Side-chain swaps in a minibinder against a DUF4358 protein

The target, a DUF4358 domain-containing protein from Bacillota: MIRLKKSRIKKFMAGTLATILIAGALSGCSTKSKETKNVSVKEISKKVVESIDTSNMKKEDGNKLEKLYGIKPEDVEEFTVYSPKSNLKADEIAIIKAKDSNDVDKIKEKIEERIKKQESSFKDYLPDEYFLIEKHVLKTNGNYIFLAISKDAEKAENAFDESIK

The starting minibinder, 73 residues long: SEEAEEALLLIAMELGVEPDEEFLEAAREFLARLEKKGEEEGISEEEIARRAREKYLRLFEIAYPEPWEEVYQ

Modelled complex:
Amino acid sequence: MIRLKKSRIKKFMAGTLATILIAGALSGCSTKSKETKNVSVKEISKKVVESIDTSNMKKEDGNKLEKLYGIKPEDVEEFTVYSPKSNLKADEIAIIKAKDSNDVDKIKEKIEERIKKQESSFKDYLPDEYFLIEKHVLKTNGNYIFLAISKDAEKAENAFDESIK
Amino acid sequence: SEEAEEALLLIAMELGVEPDEEFLEAAREFLARLEKKGEEEGISEEEIARRAREKYLRLFEIAYPEPWEEVYQ
């Protein structure tokens, strides 16, 4: 009965999971600093807002960025958020510039959590608004993250794309 | 329908809010959908009113969350 050898093998395999020093990781070919878009979120949001009807929306501040998405305003480089004046509407615009490309996926994930909350809140209660949430545009380009929940989300997306060119 | 409208008013009074026109339109549209479904399925008026009340509670929670939290939390 030779059953004790397997346990020792597992112990050795776990103990040999060495922390690899990434000291050589920076000696690879220099990543060409890819274009860092230098278009302000203020200018992008102006074009996005002009492309659609926002008369029933309001611009939000950094307290709302944190309340809606759990994103601290000091953790992003720039942002604009529009929300509807009525709590019975699901229209929403968010344009966020991350400070670092490594933050983009985390910001997108927090926005996805917001979308799921909104879907749950509106499902079966306000079906027209629920359908708008289902058809949202969530998109990234470089350090920019764009959200549009609107009947005109495609127009807003096009304006965002044009602004970043 | 009369029972459903009474339920809406009672919730508004309990919350201390005067529902705006947008809320009332949403509530009417919901009630109309529920009543149409009740006719198609043979649901009693009493059951329709009960279902309407539950939806109104949720609509009020969405529209007026601050007083809701004081009353129903």

The site centres on the target's S86–K89 loop and a nearby stretch that includes F122, Y125, L126 and D128. From binder helix 2, E22 and F23 meet the loop. From helix 3, K55 and R58 lie against target Y125, L59 against target L126, and A63 against target N87 and L88. All structures and outcomes here are computed, with nothing measured in a lab. Swaps always name binder residues.

The E22I, R58V mutant is predicted to gain affinity over the starting design. E22 has a hydrogen bond to target S86 and a salt bridge to target K89; I22 gives up both and rests against target S86, L88 and K89. V58 keeps the arginine's contact with target Y125. Compact nonpolar side chains may suit these surfaces, though neither swap is tested alone. This mutant becomes the running best.

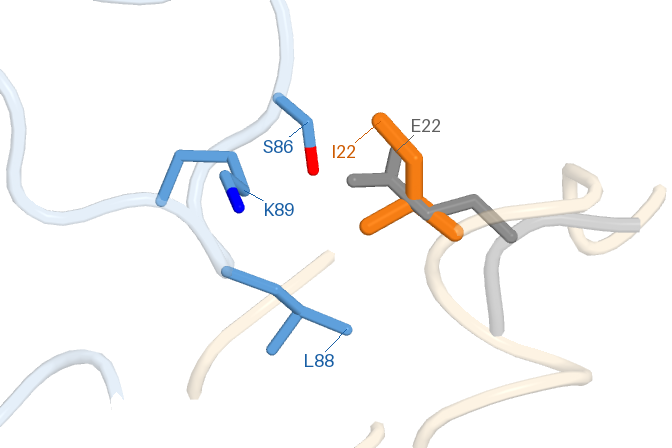
E22I beside target S86, L88 and K89, with the old side chain gray, the new one orange and target residues blue. These views use one predicted model apiece and draw its polar contacts as dashes; the text goes by what most predictions agree on, which may be fewer bonds.

Against the running best, E29R is modelled as about equivalent. On helix 2, a glutamate near the like-charged target D128 becomes an arginine that forms a salt bridge with it. The binder also shifts, which may offset the better charge pairing. The swap is not kept.

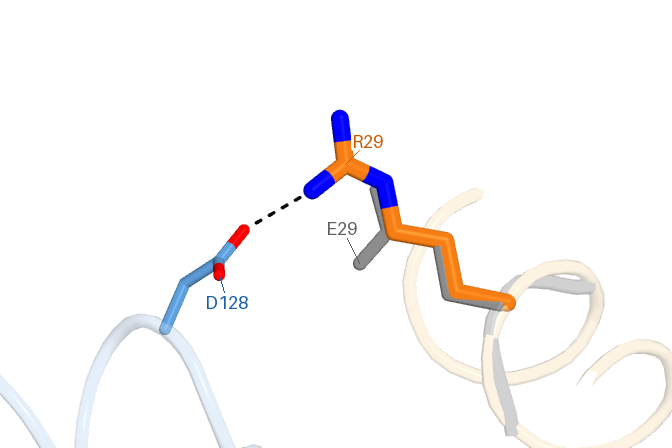
E29R and target D128, with the old binder laid onto the new pose.

Computationally, the binder carrying A4E, I22M, K55F and V71I binds less well than the running best. M22 still meets target S86 and K89 but loses L88, which binder L59 now touches. F55 stays on target Y125, while positions 4 and 71, in helices 1 and 4, make no lasting contact. Methionine may fit the loop less snugly, but the cause is not isolated.

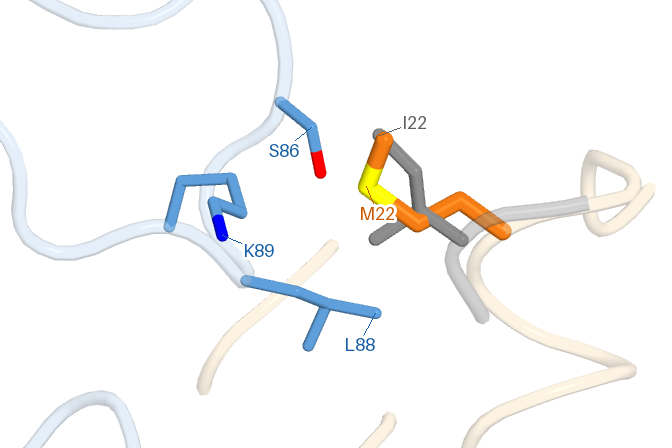
I22M with target S86, L88 and K89.

With D20S, F23V, R33S and P65Y, predicted binding worsens sharply, and the binder cannot be placed reliably. Beforehand, F23 leans on target L88, while D20 in a loop, R33 in helix 2 and P65 in helix 4 only graze the target. Valine may be too short to cover that leucine, although any of the four swaps could contribute.

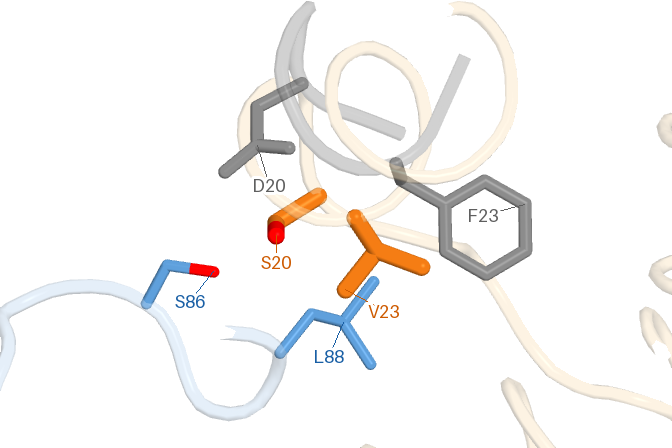
F23V and D20S near target S86 and L88.

For the E29R, K55I, L57V, W68F mutant, we expect stronger binding than the running best's. I55 takes over the lysine's contact with target Y125, and binder F30 now reaches that ring too. R29 has no stable partner in this model, nor do positions 57 and 68 in helices 3 and 4. A less polar surround for the tyrosine is a plausible reason. All four swaps are carried forward.

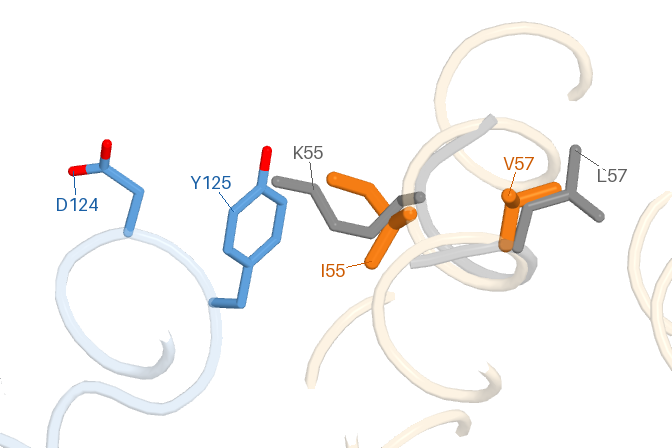
K55I and L57V with target D124 and Y125.

The mutant with V17E, D20E, E45P and R53V is predicted to associate far less readily than the running best, with no dependable bound arrangement. Of the original residues, only D20 even brushes the target, at S86, so contacts explain little. Proline in helix 3 or a new charge at loop position 17 might disturb the binder's fold.

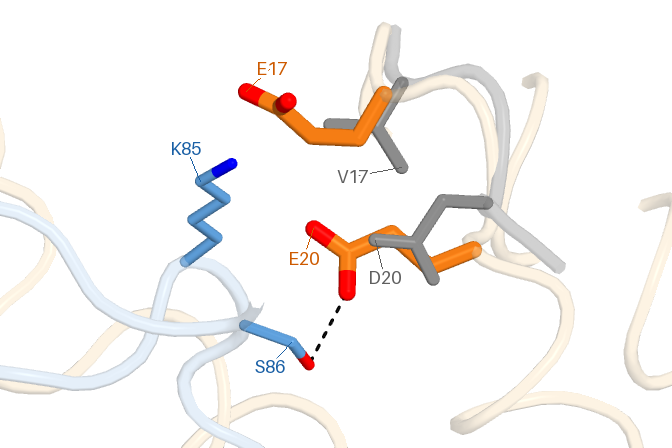
D20E and V17E with target K85 and S86.

D20E alone is predicted to lose much of the running best's affinity, again leaving the placement uncertain. This swap is thus enough for a loss like the previous mutant's. Glutamate keeps the charge and adds just one methylene, and the faint contact with target S86 hardly explains the effect. The shorter aspartate may help shape the binder's loop.

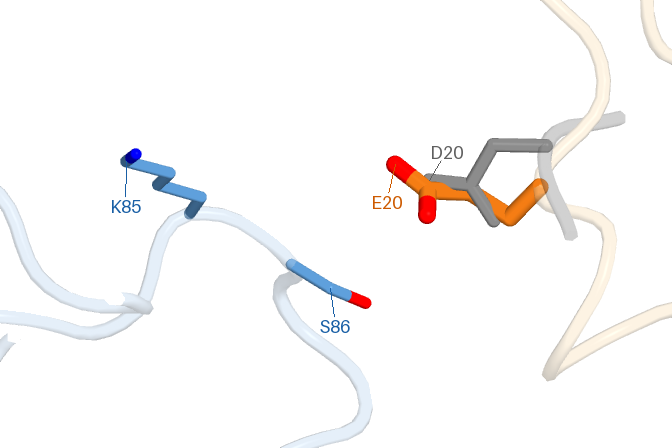
D20E near target K85 and S86, with the mutant laid onto the earlier pose.

Against the running best, the combination I22E, F23L, Y56D and V58R is modelled as far worse. The binder shifts, yet E22 touches target S86 and K89, L23 target L88, and R58 target Y125. Two swaps undo the first mutant's changes, and E22 does not recover its polar bonds. Position 56 makes no steady contact, but aspartate there could weaken helix 3.

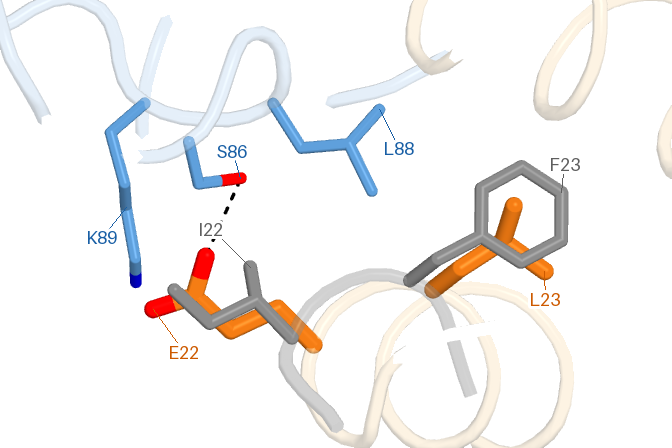
I22E and F23L against target S86, L88 and K89.

Computationally, the binder carrying I22T, F23Y, I62M and A63H compares very unfavorably with the running best and finds no convincing position. In the running best, I62 on helix 3 nestles against target L88 and F122, while A63 touches target L88 and makes a backbone hydrogen bond to target N87. The swaps at 22, 23 and 63 all add polarity around the target loop, and histidine may also crowd it.

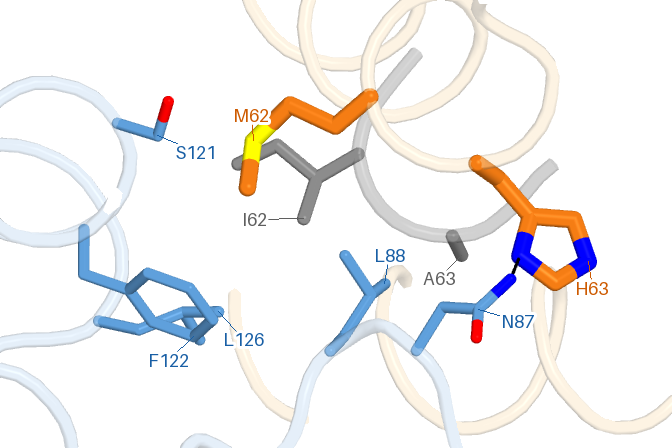
I62M and A63H with target N87, L88, F122 and L126.

With F23V, V58L, L59F and I62T, predicted binding falls steeply, and no trustworthy complex emerges. All four original residues touch the hydrophobic patch formed by target L88, F122, Y125 and L126. Shrinking positions 23 and 62 while enlarging 58 and 59 probably spoils the match in shape, even though the face stays mostly nonpolar.

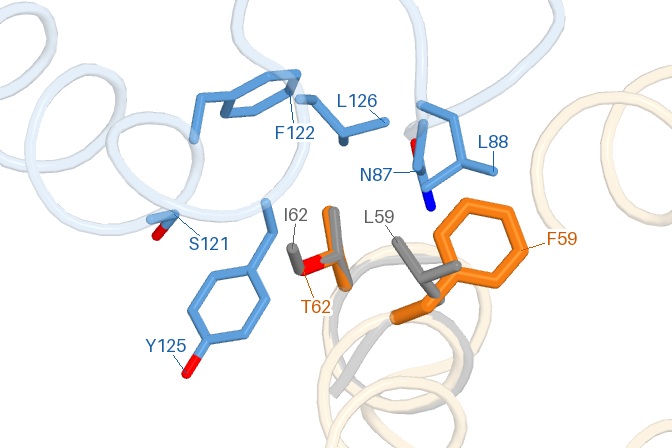
I62T and L59F near target L88, F122, Y125 and L126, with the mutant laid onto the earlier pose.

For D20P, I22L, F23A and I62R together, we expect far weaker binding than the running best's. The complex is too uncertain to read new contacts. Alanine removes the ring that covers target L88, and arginine puts a charge where isoleucine meets target L88 and F122. Either could be costly, as could proline in the binder's loop.

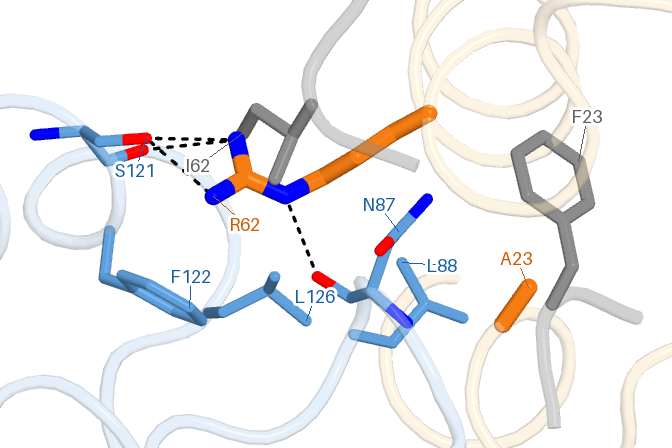
I62R and F23A with target N87, L88, F122 and L126.

The A26I, I62Q mutant is predicted to associate much less readily than the running best, with no clear docking position. A26 on helix 2 lightly touches target L88 and L126, so isoleucine may lack room there. Glutamine at 62 would set a polar amide against target L88 and F122. The two effects cannot be separated.

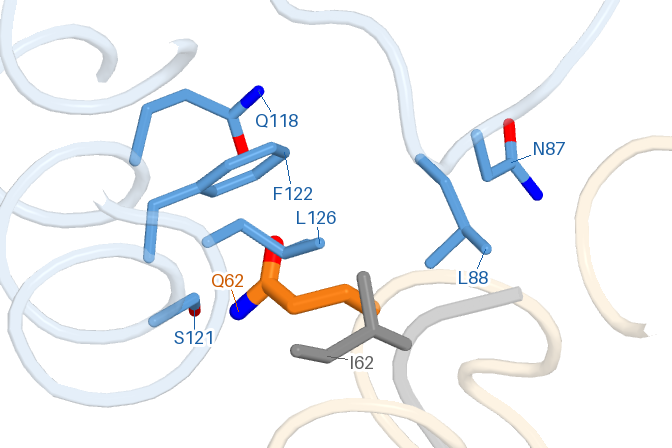
I62Q near target L88, F122 and L126, with the mutant laid onto the earlier pose.

The A63Y mutant is predicted to lose a great deal of affinity and cannot be docked with confidence. Alanine's methyl group sits against target L88 while a backbone hydrogen bond ties the residue to target N87. So close an approach probably leaves no space for a tyrosine ring.

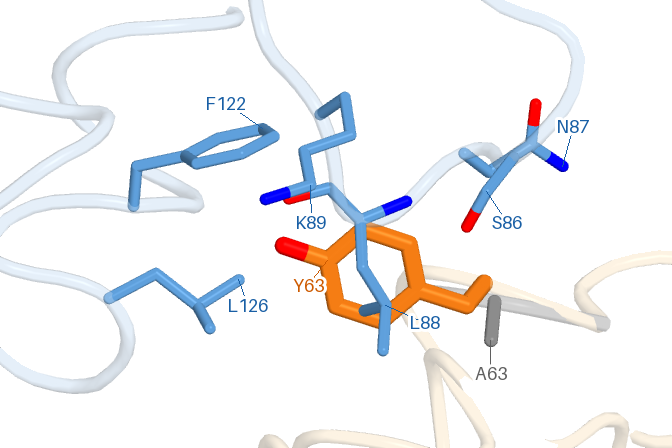
A63Y near target N87, L88 and F122, with the mutant laid onto the earlier pose.

Against the running best, F30A is modelled as better. Trimming this helix 2 residue removes its contact with target Y125, but binder R33 gains a hydrogen bond to that tyrosine's backbone. The bulky ring may have obstructed the arginine, so giving up one contact can make way for a more useful one. This mutant becomes the running best.

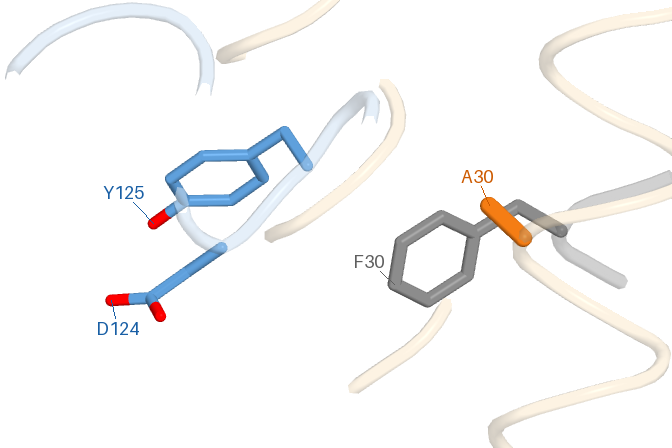
F30A beside target D124 and Y125.

Computationally, the binder carrying V58W binds less well than the running best. Tryptophan keeps the contact with target Y125, reaches target F12 and hydrogen-bonds to the backbone of target S121. However, the binder moves and its I62 parts from target F122. The added contacts apparently do not repay the disturbed fit.

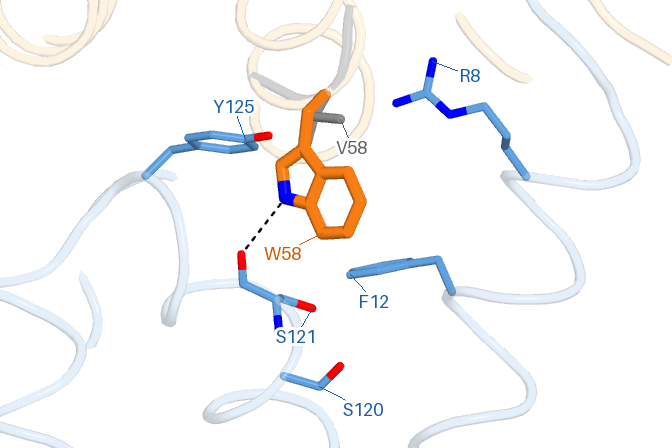
V58W with target F12, S121 and Y125, the old binder laid onto the new pose.

With F23A, R29S, I62L and P65V, predicted binding worsens greatly. The binder shifts, A23 scarcely reaches target L88, and L62 keeps that leucine but loses target F122. S29 lacks the salt bridge to target D128 that R29 makes in the running best, and V65 loses a glancing contact with target N87. These losses probably add up.

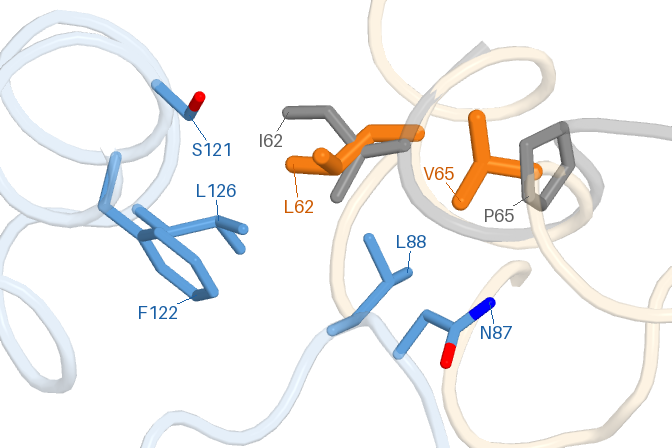
I62L and P65V with target N87, L88, F122 and L126.

The best design overall carries E22I, E29R, F30A, K55I, L57V, R58V and W68F, and is predicted to bind far better than the start: SEEAEEALLLIAMELGVEPDEIFLEAARRALARLEKKGEEEGISEEEIARRAREIYVVLFEIAYPEPFEEVYQ

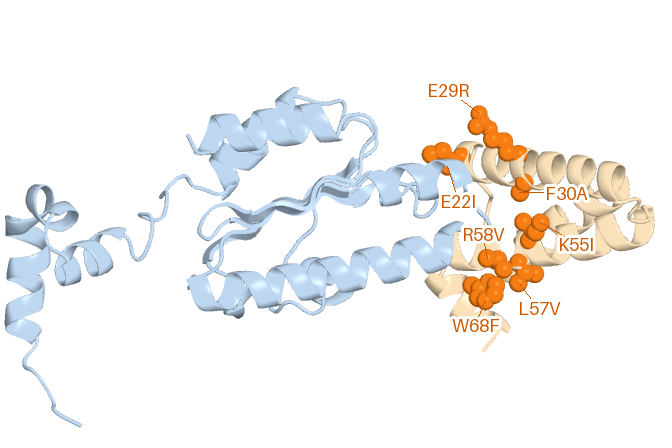
The final complex, with the target pale blue, the binder pale orange and side chains that differ from the start as orange spheres.

The predictions favor a closely fitted nonpolar face: binder I22 and F23 on the target loop around L88, I62 spanning target L88 and F122, and L59 on target L126. Compact, branched I55 and V58 suit target Y125. Most of these preferences come from grouped swaps, so their individual weight is uncertain. At the edge, binder R33 bonds to the backbone of target Y125 and R29 pairs with target D128, though E29R alone brings no clear gain.

Single swaps give the firmest guidance, favoring alanine over an aromatic ring at binder positions 30 and 63, valine over tryptophan at 58, and aspartate over glutamate at 20. Every mutant that replaces F23 or I62 fares far worse, always alongside other swaps. The predictions therefore argue against shrinking those two residues, making them polar, or adding bulk where the binder already sits close.